# Editing a minibinder against a Selenomonas cystatin domain-containing protein

The target is a cystatin domain-containing protein from Selenomonas.

Target sequence: MQVSAAEAVTQAQPVRVQAAVEHVDGGWAVQQGRTALNRHVKQVFNKALDGLVGADYEPVALLGTQVVAGKNYAILCRITPTVLHPVTHWGVAYVYEDLQGNAKLLEVKDLELGY

Starting binder sequence: QSADFYIRIKFEDGEITLYLYIPSNFSLSEDDVAKFIQQVLEFLMENGASPEQIEKILKKFLKALQ

The two are predicted to dock like this:
Amino acid sequence: MQVSAAEAVTQAQPVRVQAAVEHVDGGWAVQQGRTALNRHVKQVFNKALDGLVGADYEPVALLGTQVVAGKNYAILCRITPTVLHPVTHWGVAYVYEDLQGNAKLLEVKDLELGY
Amino acid sequence: QSADFYIRIKFEDGEITLYLYIPSNFSLSEDDVAKFIQQVLEFLMENGASPEQIEKILKKFLKALQ
């Protein structure tokens, strides 16, 4: 036991994250957990990331969709870089599906690393 | 070690506060983090959080675990 009771309490203090949930940003539709990660969403994800190298991307949950001329998807995923000692981490892939069903990766926002 | 850890979510005045209680001598596994993320996601989605709000909250949550 190298940590004092005061330090243990400080290290155990709650993580406070503040967010307003009543505001719907950019017209995103709310999704129900990972059960919304159906076959179609997985196919869109796979098409959008086809040919991407450097990491394995495992889709975990659909965070929402946004109606545009087509559809935007926000997909929580686990990212495992293809390196000697990989560290799997969390990210959000933003994917666009056009009206013809073509899919394009818009960006990946890293939640833990500096990407 | 006999350590308890848990998450508590408080919704107050249109704001969400996440309380994560981890004893200082306890290490979270990847499975533990995934469980916490699932709990946070279920709450946020049930309460209408946008993907951008979820991203910001998860980023802060994960940073606090480091």

Every structure and binding outcome here comes from computation rather than experiment.

## Round 1: Gly13, Gln45, Lys52

With glycine in place of Asp13, glutamine in place of Met45 and lysine in place of Glu52, the binder is predicted to improve on the starting design.

In the first helix, Met45 rests against target Gln31 and Leu63. Glutamine keeps the Gln31 contact, and its amide hydrogen-bonds to the target backbone at Leu62 and Leu63. In the second helix, position 52 trades a hydrogen bond to target Trp28 for contact with target Tyr94 and a salt bridge to target Glu107. Loop position 13 has no lasting contact either way. The pose shifts, and binder Ile22 gains a backbone hydrogen bond with target Gln13. All three edits carry forward.

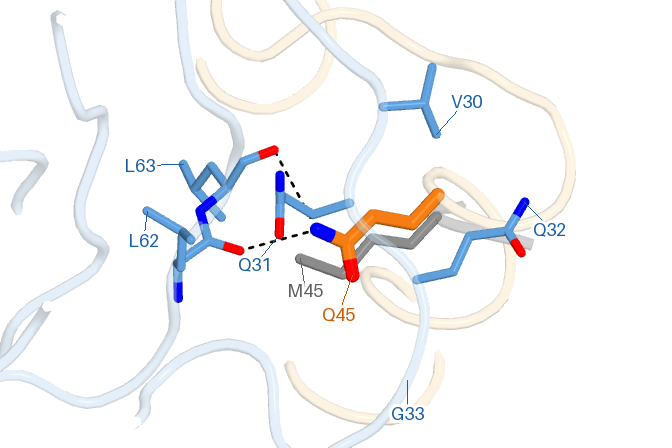
Glutamine (orange) in place of Met45 (gray), with target residues including Gln31, Leu62 and Leu63 in blue. Dashes in these pictures mark polar contacts in a single prediction; the text counts only contacts that most of the models share.

## Round 2: Met14, His48, Ile53

Putting methionine in place of Gly14, histidine in place of Gly48 and isoleucine in place of Gln53 strongly disfavors predicted binding.

No reliable pose emerges. In the best design so far, Gly14 hydrogen-bonds to the target backbone at Val21, and Gln53 does so at Ala20. Isoleucine lacks glutamine's polar tip, and the two loop glycines may allow bends that larger residues resist.

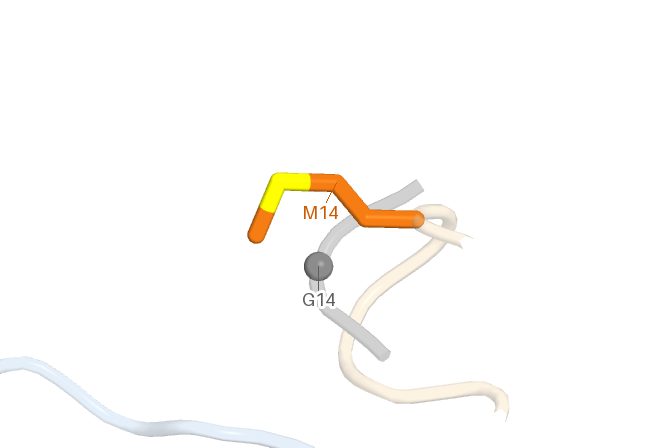
Methionine in place of Gly14, overlaid on the earlier pose.

## Round 3: Ile33, Arg55, His59

Modelling suggests that isoleucine in place of Val33, arginine in place of Glu55 and histidine in place of Lys59 greatly hinder recognition of the target.

Binder Glu55 hydrogen-bonds to target Tyr94 beside target Lys109, so arginine could bring two positive charges together. Binder Lys59 leans on target Leu111, while Val33 only grazes the target at Trp90. The variant cannot be placed with confidence, leaving its contacts unknown.

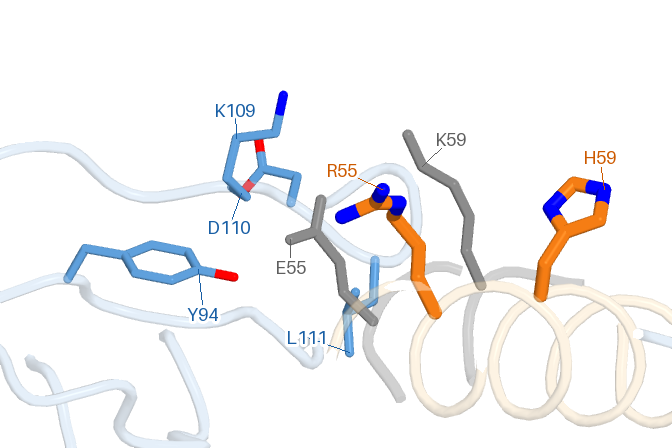
Arginine in place of Glu55 and histidine in place of Lys59, overlaid on the earlier pose near target Tyr94, Lys109 and Leu111.

## Round 4: Tyr16, Gln42, Asp55

The mutant with tyrosine in place of Ile16, glutamine in place of Glu42 and aspartate in place of Glu55 is classed as sharply reducing predicted affinity.

Ile16, on the binder's second strand, sits against target Ala19 and Val21, where tyrosine may be too bulky. Aspartate keeps the charge at 55 but may fall short of target Tyr94. Binder Glu42 only brushes target Arg34. There is no dependable pose to check either idea.

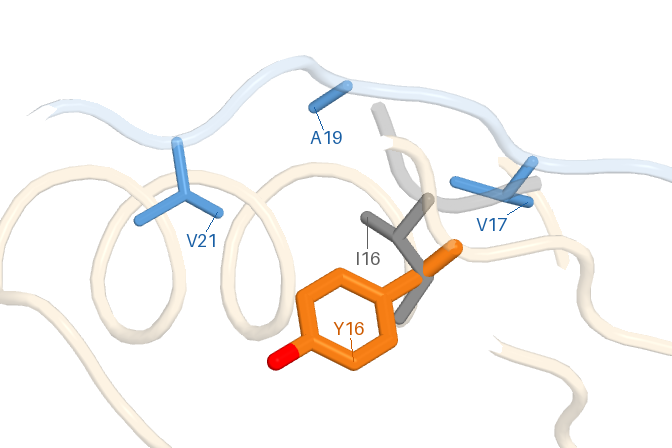
Tyrosine in place of Ile16, near target Val17, Ala19 and Val21.

## Round 5: Val16, Lys23, Glu52

Carrying valine in place of Ile16, lysine in place of Pro23 and glutamate in place of Lys52, the binder is expected to bind like the best design so far.

Valine, also branched and nonpolar, preserves the backbone bond to target Ala19 and the contact with target Val21. Position 52 swaps its salt bridge for the original bond to target Trp28, and binder Lys23 finds no lasting partner. The edits are not kept.

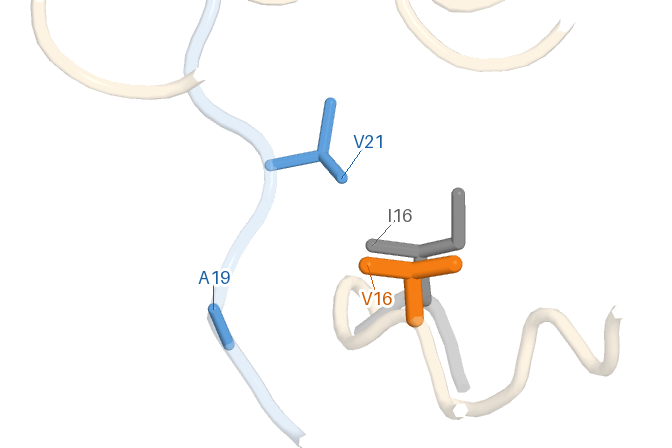
Valine in place of Ile16, beside target Ala19 and Val21.

## Round 6: Gln20, Val22, Phe44

Together, glutamine in place of Leu20, valine in place of Ile22 and phenylalanine in place of Leu44 are a predicted loss for binding.

The pose shifts, and binder positions 14, 20 and 22 lose their backbone bonds to target Val21, Val15 and Gln13, respectively. Position 44 stays marginal. The strand pairing appears to fray at both ends, suggesting that side chains influence even bonds made by the backbone.

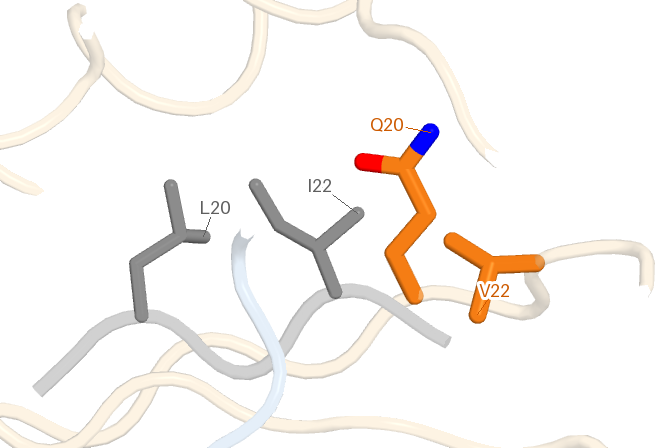
Glutamine in place of Leu20 and valine in place of Ile22, with the old binder overlaid on the new pose.

## Round 7: Thr16, Phe20, Val22

The variant with threonine in place of Ile16, phenylalanine in place of Leu20 and valine in place of Ile22 is modelled as a severely compromised binder.

All three positions normally pair with the target's backbone, and no convincing complex remains. Threonine's hydroxyl may be a poor match for nonpolar target Ala19 and Val21, though any of the edits could be responsible.

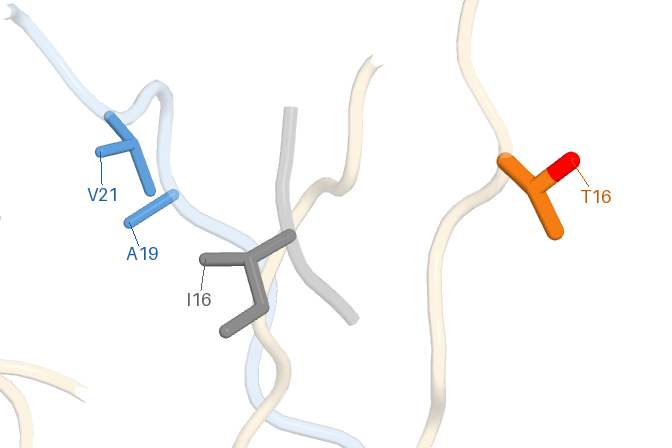
Threonine in place of Ile16, overlaid on the earlier pose beside target Ala19 and Val21.

## Round 8: Ile15, Ile18, Lys23

Putting isoleucine in place of both Glu15 and Leu18, with lysine in place of Pro23, favors predicted binding.

Position 15 gives up a hydrogen bond to target Gln18 and now lies along target Gln18, Ala19 and Ala20. Position 18 retains its backbone bond to target Val17. Isoleucine suits strands and may steady this pairing. Binder Lys23 only skims the target, and Lys52 loses its contacts with target Tyr94 and Glu107. All three edits carry forward.

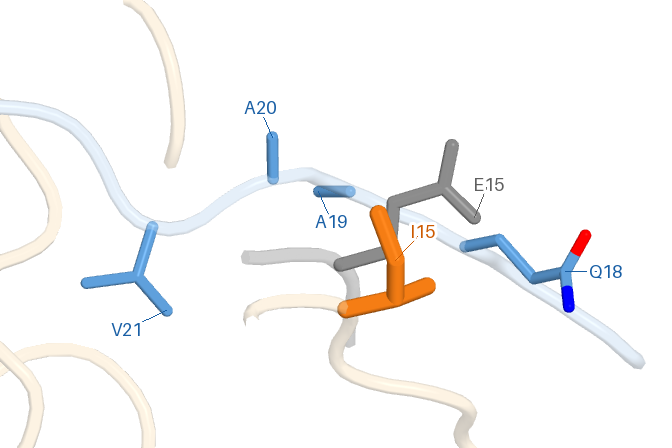
Isoleucine in place of Glu15, alongside target Gln18, Ala19 and Ala20.

## Round 9: Thr18, Gln55, Leu59

Modelling suggests that threonine in place of Ile18, glutamine in place of Glu55 and leucine in place of Lys59 badly impair recognition.

In the best design so far, Glu55 forms a salt bridge with target Lys109, which neutral glutamine cannot supply. The other edits alter residues that meet target Val17 and Leu111. Without a trustworthy pose, the lost charge is only one possible cause.

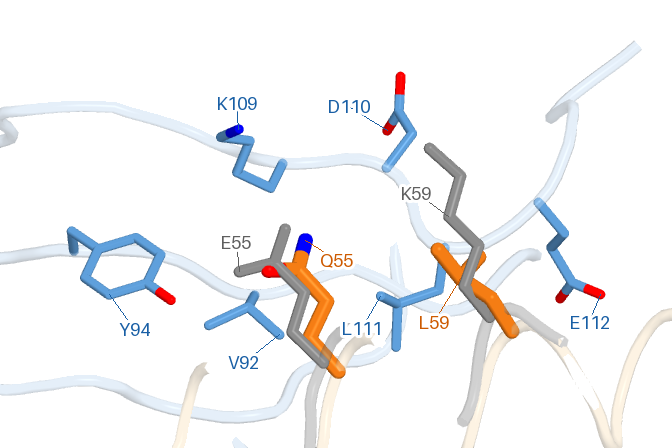
Glutamine in place of Glu55 and leucine in place of Lys59, overlaid on the earlier pose near target Tyr94, Lys109 and Leu111.

## Round 10: Gln21, Met55

Glutamine in place of Tyr21 with methionine in place of Glu55 is computed to be affinity-reducing.

Methionine fits against target Val92, Tyr94, Lys109 and Leu111 but forfeits glutamate's hydrogen bond and salt bridge. Position 21 moves from target Pro14 to Ala12. New contacts elsewhere, including a salt bridge from binder Asp31 to target Arg78, apparently do not compensate.

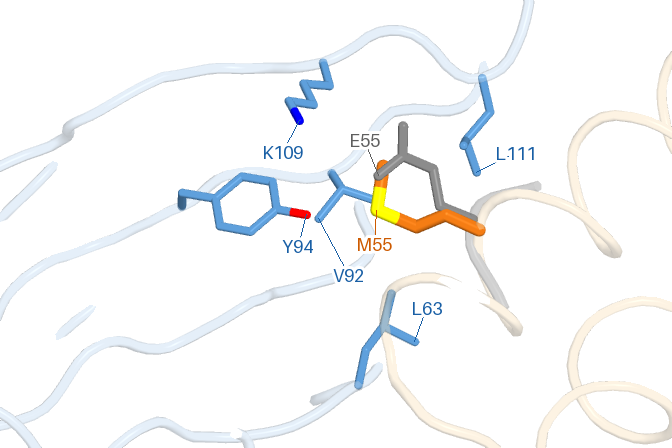
Methionine in place of Glu55, among target Val92, Tyr94, Lys109 and Leu111.

## Round 11: Thr16, Asn19, Pro61

Carrying threonine in place of Ile16, asparagine in place of Tyr19 and proline in place of Phe61, the binder is predicted to bind far worse than the best design so far.

The edits remove aromatic rings that rest on target Arg16 and Val17 and again make position 16 polar. Proline, lacking a backbone amide hydrogen, may also disrupt the second helix. The variant's placement is uncertain.

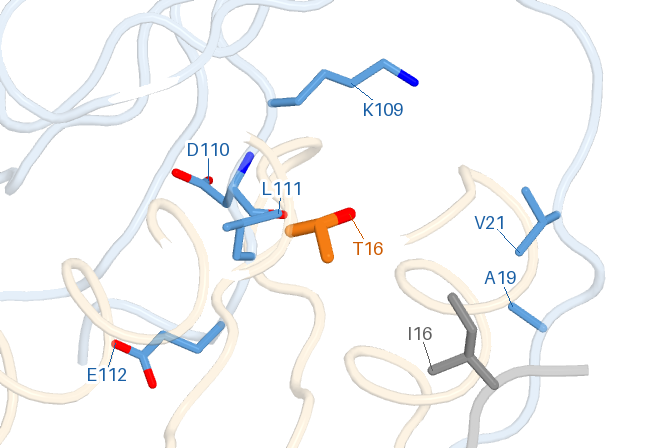
Threonine in place of Ile16, overlaid on the earlier pose with target residues including Ala19 and Val21.

## Round 12: Ile49, Asn53

Isoleucine in place of Ala49 with asparagine in place of Gln53 is a predicted gain for binding.

Loop residue Ala49 hardly reaches the target, whereas the larger isoleucine meets target Val21. Asn53 settles against target Val21 and Glu22, moving this position's hydrogen bond along the target backbone from Ala20 to Glu22. Binder Lys56 takes over the Ala20 bond and adds a salt bridge to target Glu22. This network plausibly outweighs some lost packing at binder Ile16 and Ile57. Both edits carry forward.

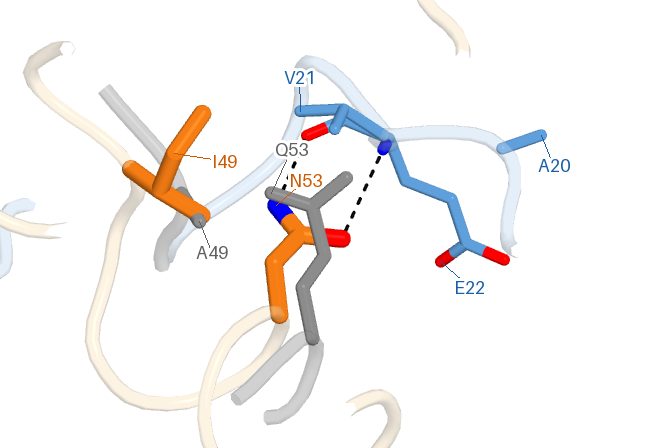
Isoleucine in place of Ala49 and asparagine in place of Gln53, near target Ala20, Val21 and Glu22.

## Round 13: Asp19, Leu38, Met63

The variant with aspartate in place of Tyr19, leucine in place of Gln38 and methionine in place of Lys63 is modelled as an improved binder.

Tyr19 lies against target Pro14 and Arg16. Aspartate keeps the first contact and turns the second into a salt bridge. Binder Leu38 and Met63 make only glancing contact, so the charge pairing is the likeliest contributor, although it is not tested alone. Binder Glu30 loses its bridge to target Arg78. All three edits carry forward.

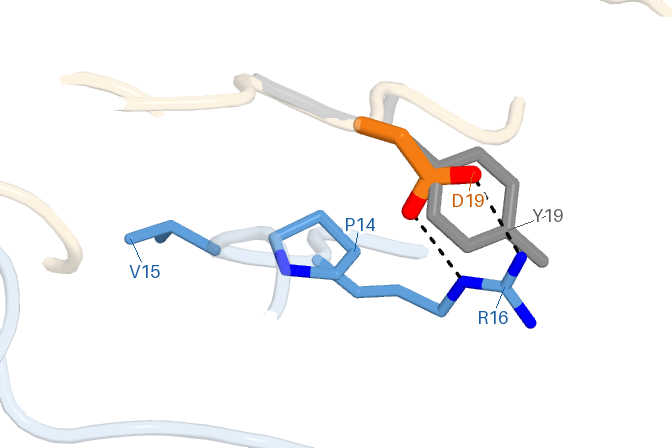
Aspartate in place of Tyr19, beside target Pro14, Val15 and Arg16.

## Round 14: Glu53, Arg56, Ile58

Within the second helix, glutamate in place of Asn53, arginine in place of Lys56 and isoleucine in place of Leu58 disfavor predicted binding.

Position 53 loses its bond to the backbone of target Glu22 and brings a like charge near that residue. Position 56 loses its salt bridge to the same glutamate, while 58 remains peripheral. Repulsion combined with these lost bonds may explain the decline.

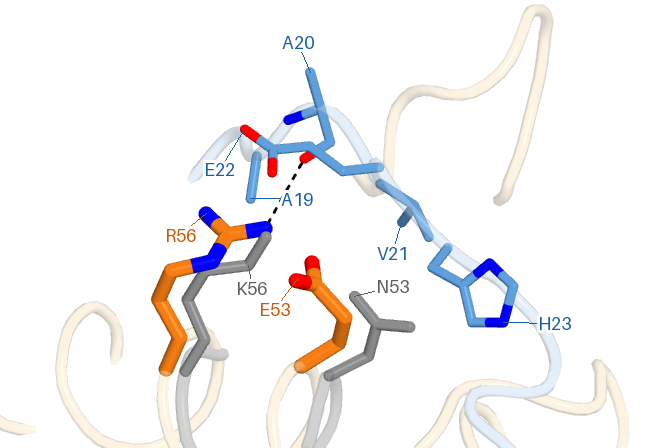
Glutamate in place of Asn53 and arginine in place of Lys56, near target Ala20, Val21 and Glu22.

## Round 15: Tyr11, Pro20, Ser34

Modelling suggests that tyrosine in place of Phe11, proline in place of Leu20 and serine in place of Ala34 leave recognition essentially unchanged.

Positions 11 and 34 still touch target Val21 and Trp90, respectively. Proline loses the backbone bond to target Val15 but nestles against it instead, which may offset the cost. None is adopted.

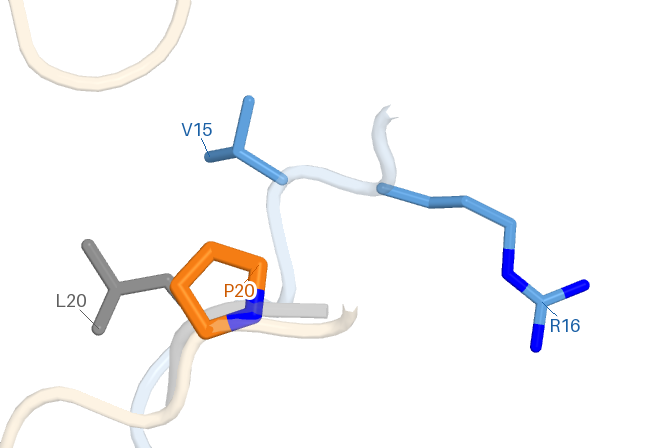
Proline in place of Leu20, beside target Val15 and Arg16.

## Round 16: Val16, Arg56

Valine in place of Ile16 with arginine in place of Lys56 is computed to be affinity-neutral.

Both positions keep their hydrogen bonds to the target backbone, although valine loses touch with target Val21 and arginine meets target Glu22 without a salt bridge. Arginine alone therefore seems unlikely to explain round 14. Neither edit is kept.

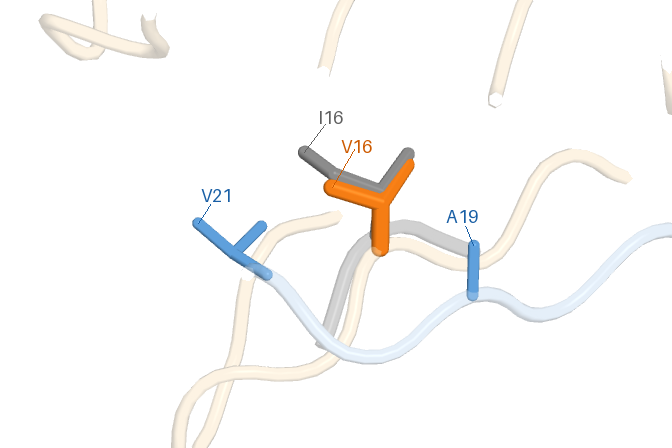
Valine in place of Ile16, with target Ala19 and Val21.

## Round 17: Tyr26, Gln34

Carrying tyrosine in place of Phe26 and glutamine in place of Ala34, the binder is expected to match the best design so far.

Loop position 26 has no stable contact either way. Gln34 stays against target Trp90 and adds a hydrogen bond to target Arg78. The contacts do not explain why this brings no gain, and the edits are dropped.

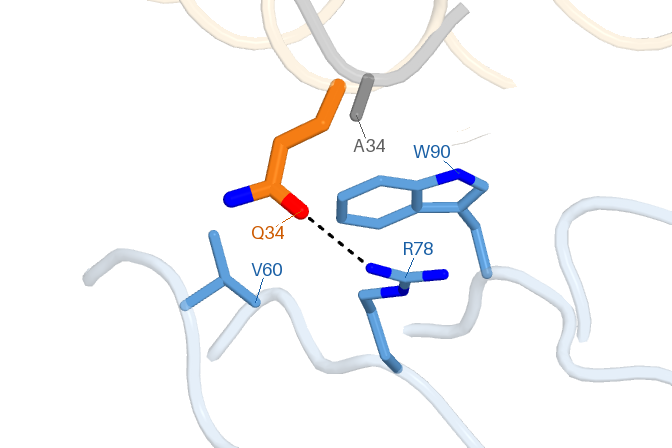
Glutamine in place of Ala34, near target Val60, Arg78 and Trp90.

## Round 18: Val16, Gly50, Glu53

Valine in place of Ile16, glycine in place of Ser50 and glutamate in place of Asn53 are together predicted to be binding-neutral.

Valine keeps its backbone pairing, while glycine gives up a hydrogen bond to target Asp25. Glu53 again sits near the like charge of target Glu22, but here retains asparagine's packing and bond to the backbone, perhaps explaining the difference from round 14. The edits are set aside.

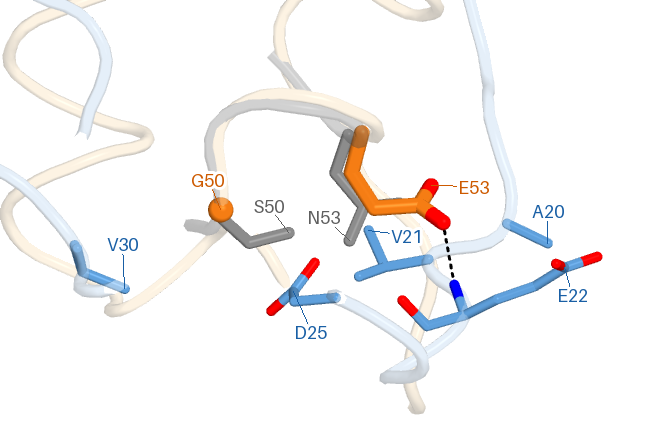
Glycine in place of Ser50 and glutamate in place of Asn53, near target Val21, Glu22 and Asp25.

## Round 19: Met28, Val37, Thr60

The variant with methionine in place of Leu28, valine in place of Ile37 and threonine in place of Lys60 is modelled as equivalent to the best design so far.

The smaller residues at 37 and 60 still reach target Trp90 and Val17, respectively, and loop position 28 remains without a steady partner. Losing lysine's bond to the backbone of target Gln18 appears tolerable. These edits are not retained.

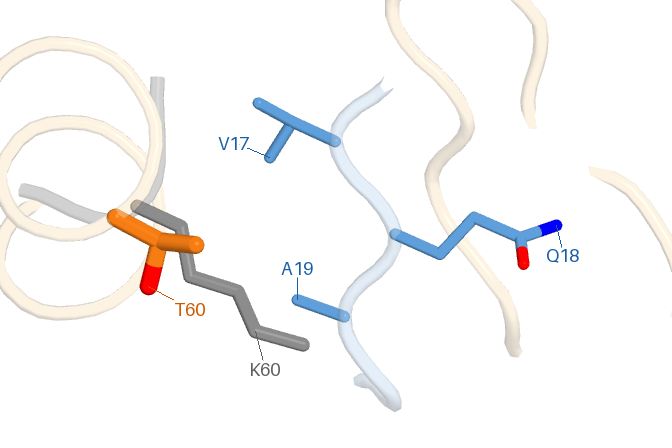
Threonine in place of Lys60, near target Val17, Gln18 and Ala19.

## The final design and what this target wants

The overall best is the design from round 13, which also carries the edits of rounds 1, 8 and 12. It is predicted to bind far better than the starting design, with a confidently modelled interface.

Final binder sequence: QSADFYIRIKFEGGIITIDLYIKSNFSLSEDDVAKFILQVLEFLQENGISPKNIEKILKKFLMALQ

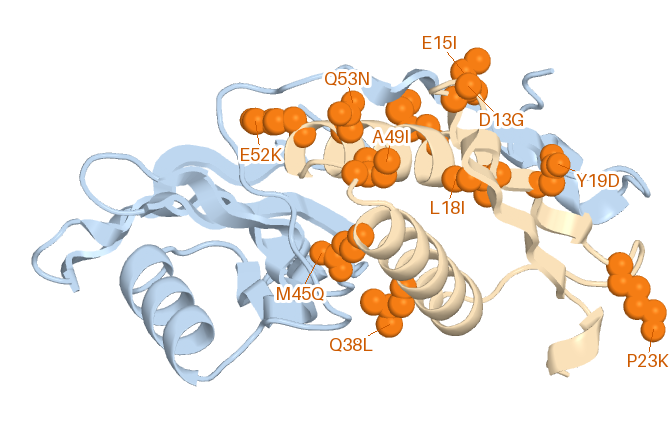
The final complex, with the target pale blue, the binder pale orange and side chains that differ from the start as orange spheres.

The predictions favor a binder whose positions 14, 16, 18 and 20 pair backbone to backbone with target Val21, Ala19, Val17 and Val15. Along that strand they favor isoleucine at 15 and 18, isoleucine or valine at 16, and aspartate at 19 facing target Arg16.

From the binder's helices and connecting loop, they favor nonpolar side chains at 37 and 62 against target Trp90, at 41 and 54 against target Leu63, and at 49 against target Val21. Amides at 45 and 53 bond to the target backbone, lysine at 56 complements target Glu22, and glutamate at 55 meets target Tyr94 and Lys109.

Because the edits come in groups, the cautions are inferences. Every variant replacing binder Glu55 fares worse, as does every variant with tyrosine or threonine at 16, valine at 22 or a replacement for Lys59. The predictions favor avoiding those edits, along with any that loosen the strand pairing at both ends or put an acid near target Glu22 without compensating bonds.